Side-chain preferences of a nanobody against a molybdopterin synthase sulfur carrier subunit

The nanobody covers a surface of the molybdopterin synthase sulfur carrier subunit from Saprolegniaceae that spans several strands, their neighbouring loops, part of a helix and the C-terminal tail. All structures and changes in binding described here are computed predictions, and none has been checked by experiment.

Target sequence: MVVVVKVLYFAAAREMVGRREESLELQPTNEDERVTTETLRRILCEKYPRAAQYLKDITIAINLEYVAEGDVREIAHGDEVALIPPISGG

Starting nanobody: QVQLQESGGGLVQPGGSLRLSCAASGFISKFDEYSWVRQAPGEGREWVSSILTYHGAGWYADSVKGRFTIARDNVKNTLYLLMDSLKSDDTAVYYCAKIDPYGEGLDPDYWGQGTQVTVSS

Predicted structure:
Amino acid sequence: MVVVVKVLYFAAAREMVGRREESLELQPTNEDERVTTETLRRILCEKYPRAAQYLKDITIAINLEYVAEGDVREIAHGDEVALIPPISGG
Amino acid sequence: QVQLQESGGGLVQPGGSLRLSCAASGFISKFDEYSWVRQAPGEGREWVSSILTYHGAGWYADSVKGRFTIARDNVKNTLYLLMDSLKSDDTAVYYCAKIDPYGEGLDPDYWGQGTQVTVSS
């Protein structure tokens, strides 16, 4: 199954990627695998290798709900996925 | 139409503090990103700080980390930049800017007219 999501890039993520948003096709390794936040990170790191170190651990929110650090969450077709840089220390 | 109006600039001694304000009007959404960008005489624009409205995260350029604080008052629809430990290098016109997440390009979509900050003895 092909899952298409809208990816939103904020602040430094937008600068590193060079765009504000895009529609991204997420294709699992095989038909039986669910498309997850790990699928998304892998595809983003492949698409943007210069930003990969930054993108591999970036905070993700799906439809305005944060995904806790370390969690793997399923992604559905039509989801909006926000990539949110870590908060700067004062 | 989105309108942004900066205020709070002025002349201050090194080590001093200022609070900049940016009154925002027009369409306001929970996906809005607001930024402070500054421009020193004869130089290009330099990003200073950004904040998202829907979760309140603030980001800072390395040159201002630990000295500047970005904040937003959701009731007044006002963006603030609290500037402490000011240095002469902070002298610039400070612009408030708004970025539509669904727009194109990397430059903000809406800009204020700017407010001058001058740090000198």

Residues are numbered sequentially along each chain, without an antibody numbering scheme. Each variant is built on, and compared with, the best design so far, called the template.

The first variant combines L52D and Y54R in CDR2 with P108I in CDR3, and it ranks worse than the start. Neither design can be placed reliably on the target, so contacts cannot explain the difference.

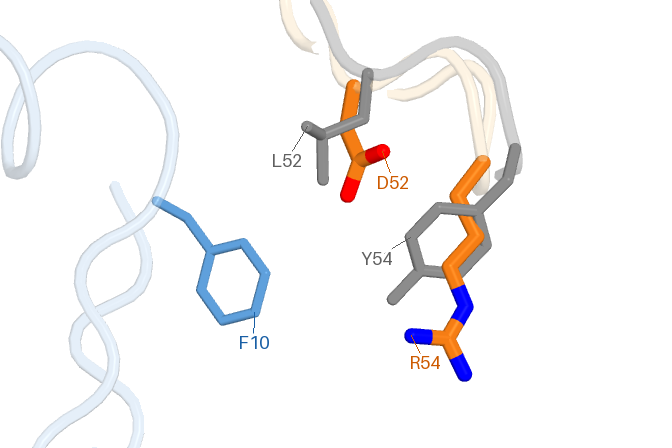
Y54R and L52D near target Phe10, with the old binder laid onto the new pose, old side chains in gray, new ones in orange and target residues in blue. Each close-up shows one of several predicted models, with close polar atoms joined by dashes; only those that persist from model to model count as bonds in the text.

With F31Y in CDR1 and I99Y in CDR3, predicted affinity rises, and this variant becomes the template. The complex now has a well-defined arrangement. Binder Tyr31 lies against target Leu8, Phe10, Leu64 and Ala82 and hydrogen-bonds to the Leu64 backbone, while binder Tyr99 rests on target Arg14 and hydrogen-bonds to it. Tyrosine plausibly suits both sites because it joins a flat ring to a polar hydroxyl, although neither swap can be credited alone.

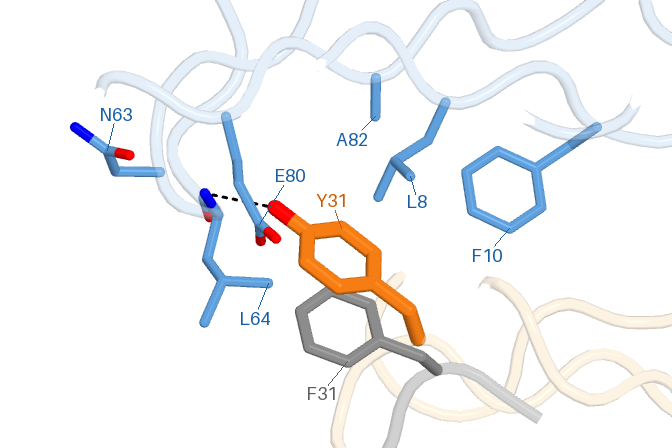
F31Y among target Leu8, Phe10, Asn63, Leu64, Glu80 and Ala82.

The CDR3 swap D107W ranks worse. Binder Asp107 hydrogen-bonds to target Arg20 through its backbone, whereas the variant's placement is uncertain. Tryptophan has the same backbone atoms, so its bulk may be disturbing the loop that presents them.

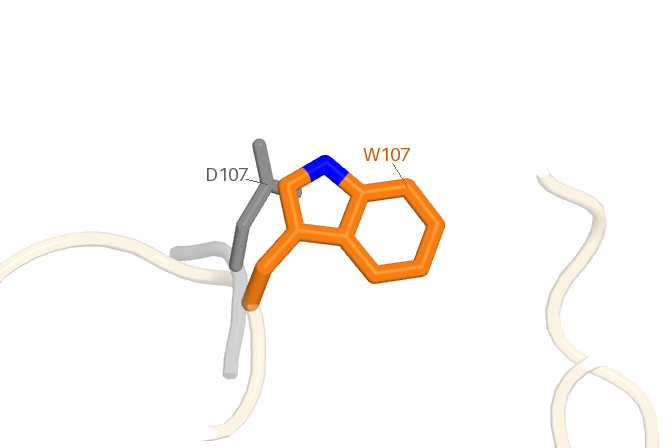
D107W, with no target residue near enough to be drawn.

For D109Y, predicted affinity falls sharply. The template's Asp109 forms a salt bridge with target Arg20, which a neutral tyrosine cannot make, and no dependable binding geometry remains. A well-positioned negative charge probably matters here.

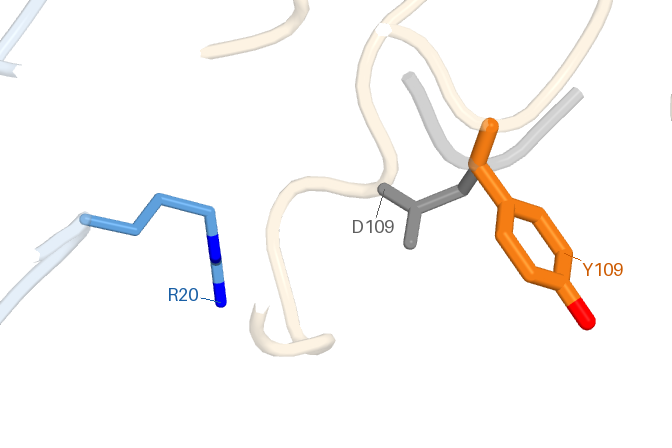
D109Y beside target Arg20.

A variant carrying Y54W, P101W and D109Q ranks far worse. In the template, Tyr54 leans on target Leu64, and Pro101 only grazes target Leu8, Arg20 and Glu21. The new contacts cannot be assigned with confidence. Glutamine removes the charge that pairs with Arg20, a likely cost, but either tryptophan could add to the loss.

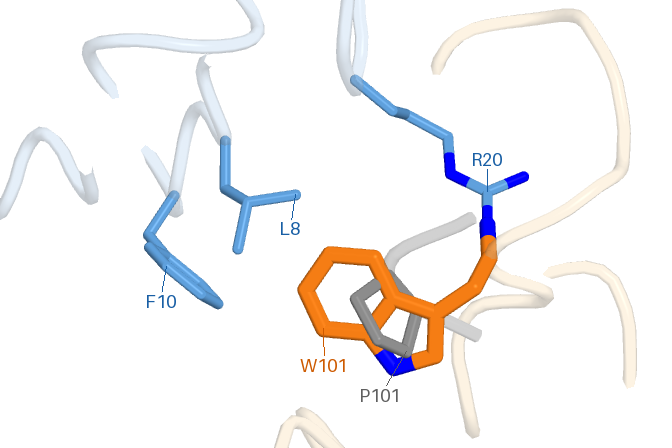
P101W with target Leu8, Phe10 and Arg20.

Predicted affinity is lower with G105Y. The backbone of binder Gly105 hydrogen-bonds to target Arg20, and the variant has no clear position on the target. Glycine allows tight turns that other residues resist, which this part of CDR3 may require.

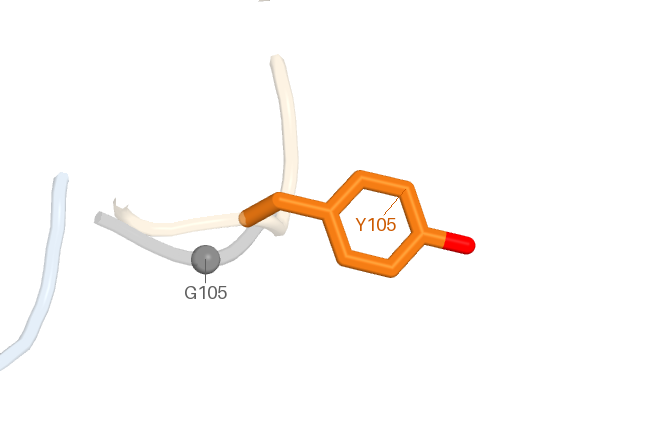
G105Y, with no target residue within drawing distance.

In CDR2, W59E ranks worse. Binder Trp59 covers target Ala11, Ile84 and Pro85 and hydrogen-bonds to the backbone of Pro85 and Pro86. The glutamate variant is not reliably placed, perhaps because it lacks a broad ring to cover this nonpolar patch at the base of the tail.

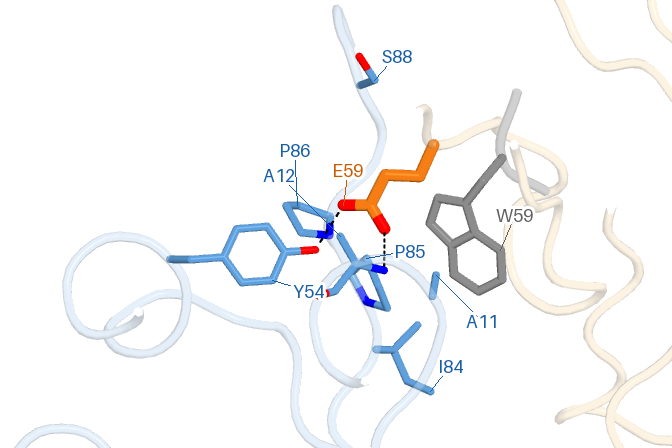
W59E with target residues including Ala11, Ile84, Pro85 and Pro86.

Together, Y31F, Y99N and G103L lower predicted affinity greatly. They remove the hydroxyl of binder Tyr31, take away the ring that meets target Arg14, and enlarge a glycine that just brushes target Arg20. The resulting complex is poorly defined. This fits a role for the two tyrosines, though the leucine may also contribute.

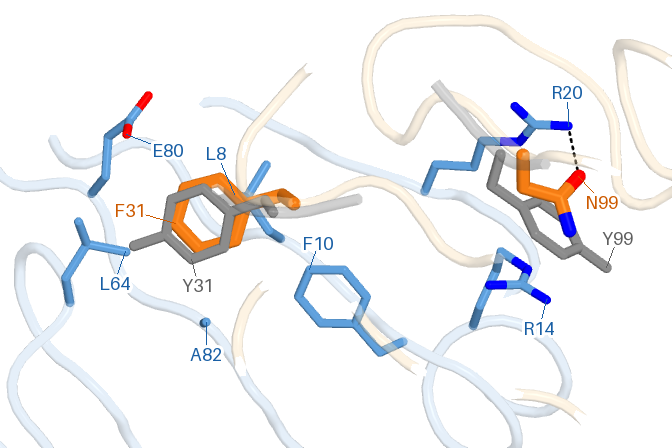
Y31F and Y99N with target residues including Leu8, Phe10, Arg14 and Leu64.

The CDR1 pair Y31K and E33W ranks far worse. The template's Glu33 touches target Phe10 and forms a salt bridge with target Arg14, and its Tyr31 occupies the nonpolar patch around Phe10. Losing the acid or the ring could be responsible, but the variant's structure is too uncertain to tell.

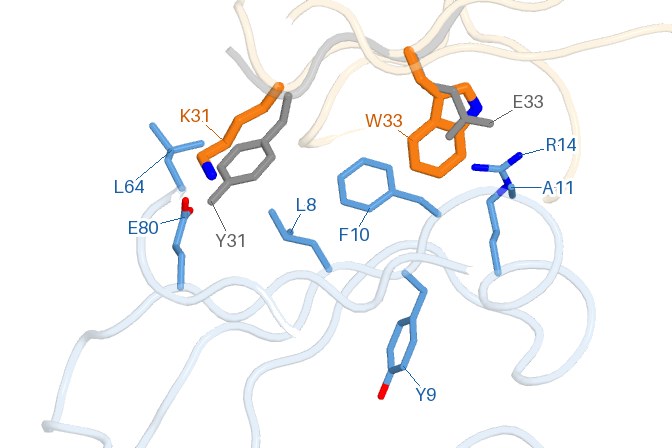
E33W and Y31K near target Leu8, Phe10, Arg14 and Leu64, with the variant laid onto the earlier design's pose.

With W59M, predicted affinity falls. The tryptophan's contacts around target Ile84 and Pro85 give way to an unresolved interface. Since both methionine and glutamate fall short, hydrophobicity alone seems insufficient, and the size or hydrogen-bonding ability of the indole probably counts.

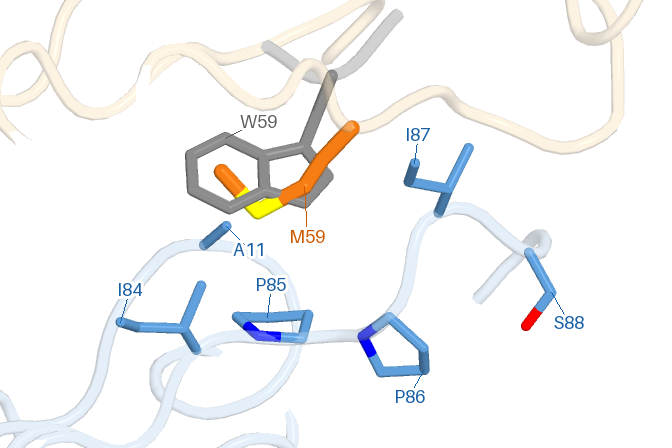
W59M with target Ala11 and Ile84 through Ser88.

The combination Y31M, L52W and D107Q ranks about the same, and the template is kept. Of the tyrosine's partners, binder Met31 retains only target Leu64. Binder Trp52, however, adds target Leu64 and Ala82 to the Phe10 and Ile84 that leucine reaches, so one swap may offset the other. Binder Gln107 preserves the backbone bond to target Arg20, suggesting that position 107 does not need a charge.

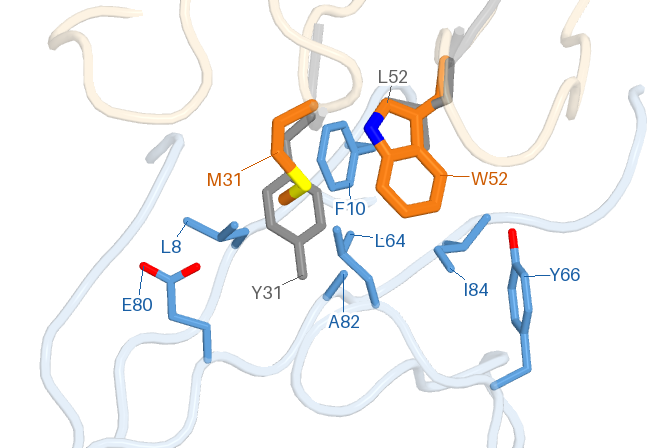
Y31M and L52W with target residues including Phe10, Leu64, Ala82 and Ile84.

For L52F, L106A and D109E, predicted affinity is far lower. The template's Leu52 sits against target Phe10 and Ile84 and its Leu106 against target Arg14 and Gly18, while the variant yields no trustworthy contacts. Alanine offers less packing surface, and glutamate keeps the charge but may be too long for the salt bridge to target Arg20. The effects of the three swaps cannot be separated.

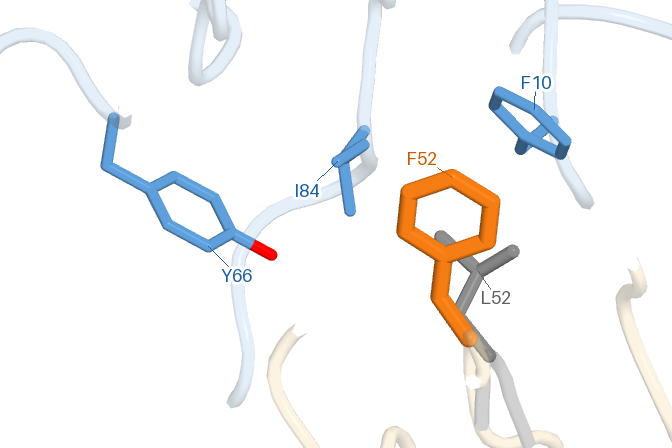
L52F with target Phe10, Tyr66 and Ile84.

Introducing P101F and G103Y gives a variant that ranks far worse. Both original residues make only glancing contact near target Arg20, so lost packing hardly explains why the binding geometry becomes uncertain. Proline and glycine may instead help shape CDR3, or there may be no room for the rings.

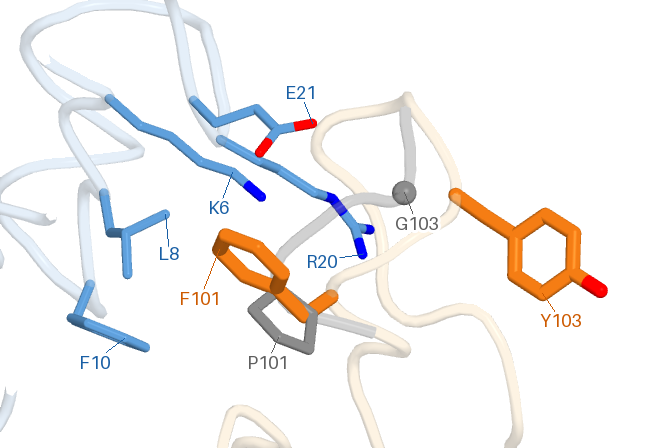
P101F and G103Y with target Lys6, Leu8, Phe10, Arg20 and Glu21.

The swaps W59L, Y102V and G105D lower predicted affinity. The template's Tyr102 lies on target Leu8 and hydrogen-bonds to target Glu80, which a valine side chain cannot do. The variant's orientation is unclear, and because binder positions 59 and 105 are each sensitive alone, the valine's share of the loss is unknown.

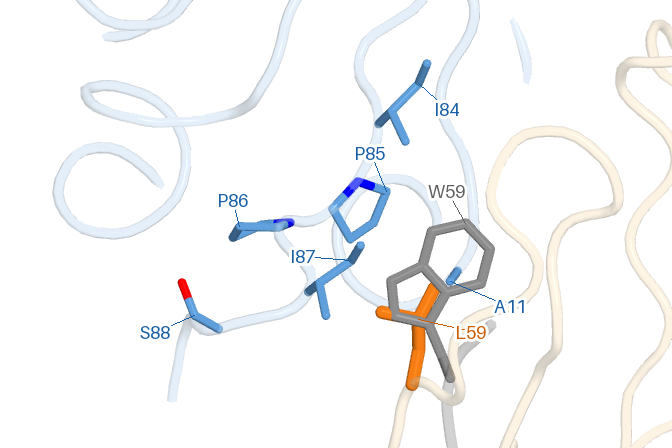
W59L with target Ala11 and Ile84 through Ser88.

When L106I is paired with P108L, predicted affinity falls steeply. Binder Leu106 contacts target Arg14 and Gly18, binder Pro108 skims target Arg20, and their replacements cannot be located with confidence. Branching closer to the backbone, or the loss of proline's constraint, might reshape the loop even though the chemistry stays nonpolar.

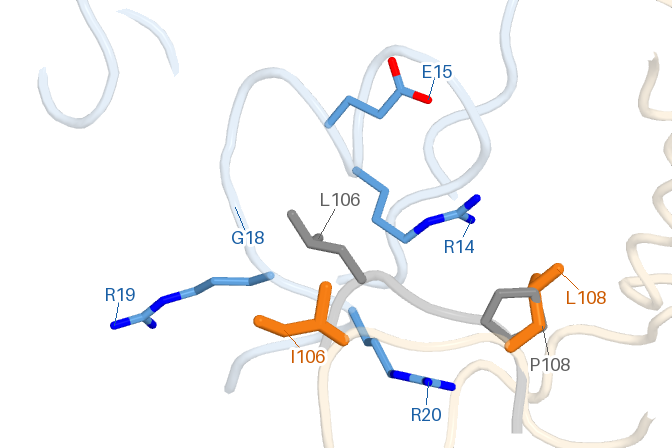
L106I and P108L with target Arg14, Glu15, Gly18, Arg19 and Arg20.

The CDR2 swap G58T ranks better and is carried forward. Where the glycine scarcely meets target Ile87 and Ser88, the threonine forms a backbone-to-backbone hydrogen bond with Ser88, and the binder's framework Tyr60 now rests against that serine too. Threonine favors an extended backbone, so it may help by aligning this segment with the target's tail.

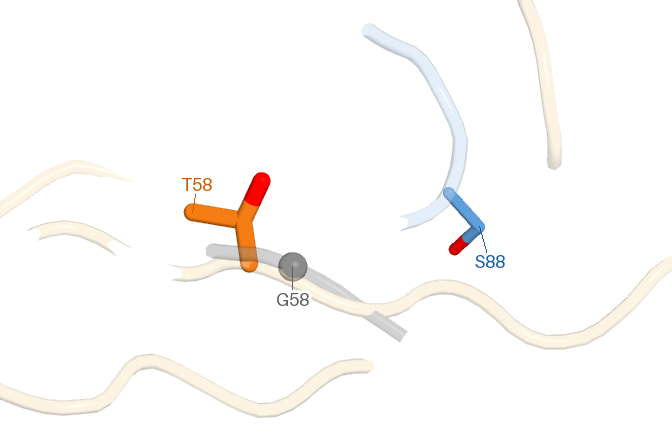
G58T beside target Ser88.

With H55F, G103S and E104S, predicted affinity is higher, and all three enter the template. Like the histidine, binder Phe55 contacts target Leu64, Tyr66 and Ile84 and bonds through its backbone to Tyr66, but it reaches target Ala61 in place of Ala82. A less polar ring may suit this hydrophobic patch. The serines leave the contacts with target Arg20 as they were: marginal at binder position 103 and a backbone hydrogen bond at 104.

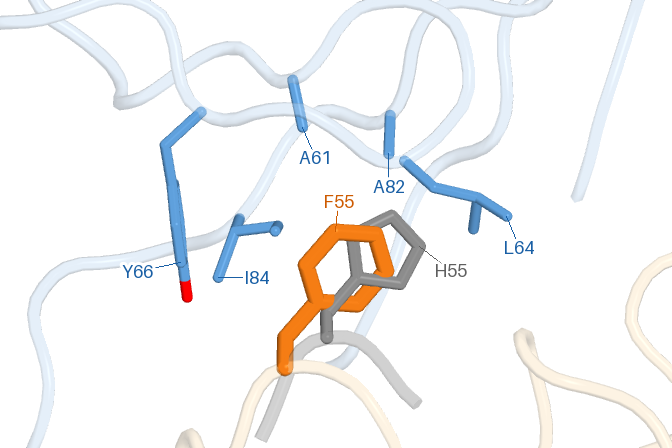
H55F among target Ala61, Leu64, Tyr66, Ala82 and Ile84.

The reversal S104E leaves predicted affinity essentially unchanged, so the template keeps Ser104. Either residue bonds to target Arg20 through its backbone, which may be why the side chain matters little. The preceding gain therefore probably comes from H55F, G103S or both.

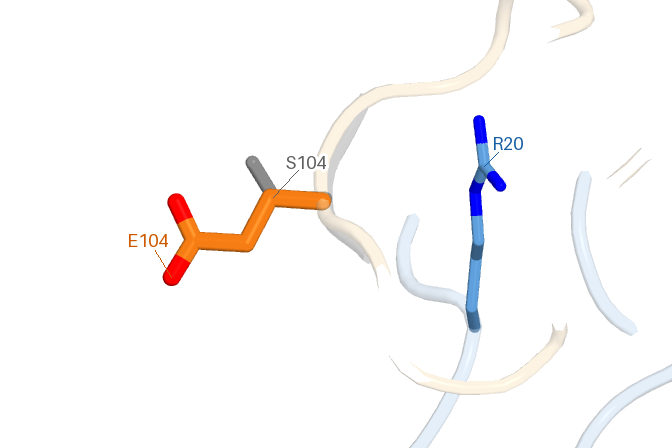
S104E beside target Arg20.

A variant with A57W and G105Q ranks far worse. Binder Ala57 hardly reaches target Ile84 and Ile87, whereas Trp57 presses against both, meets target Thr59 and Tyr66, and hydrogen-bonds to Tyr66. Binder Gln105 keeps its backbone bond to target Arg20, and binder Tyr99 and Tyr102 gain packing against target Arg20 and Glu80, respectively. However, the backbone bonds from binder Phe55 to target Tyr66 and from binder Ser104 to Arg20 disappear, and binder Tyr31 shifts its hydrogen bond from target Glu80, its partner in the current template, to the Leu64 backbone. The added contacts may come at the price of distorted loops, though neither swap is tested alone.

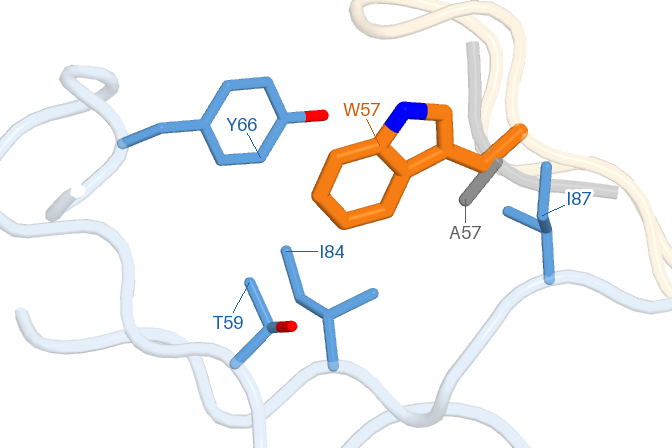
A57W with target Thr59, Tyr66, Ile84 and Ile87.

The best design overall carries F31Y, H55F, G58T, I99Y, G103S and E104S. It ranks far better than the start, and its interface is predicted with confidence.

Final nanobody: QVQLQESGGGLVQPGGSLRLSCAASGFISKYDEYSWVRQAPGEGREWVSSILTYFGATWYADSVKGRFTIARDNVKNTLYLLMDSLKSDDTAVYYCAKYDPYSSGLDPDYWGQGTQVTVSS

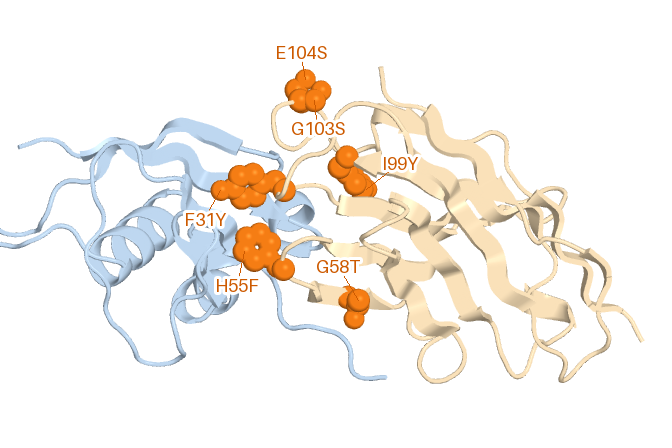
The whole final complex, with the target in pale blue, the binder in pale orange and side chains that differ from the start as orange spheres.

The predictions favor a binder that covers the target's nonpolar face, around Leu8, Phe10, Leu64 and Ile84, with aromatic and aliphatic side chains. Binder Tyr31, Leu52, Tyr54, Phe55 and Tyr102 fill this role, with Tyr31 and Tyr102 also bonding to target Glu80. Along the target's tail, the preferred binder residues are tryptophan at 59 and threonine at 58, each supported by single swaps.

The target's arginines call for polar partners. Arg14 is met by an acid at binder position 33, tyrosine at 99 and leucine at 106, while Arg20 is held by binder Asp109 and the CDR3 backbone. The predictions disfavor removing Asp109, shrinking Trp59, replacing Gly105 or adding bulky residues to the CDR3 loop around Arg20, where backbone shape appears to matter as much as side-chain contact.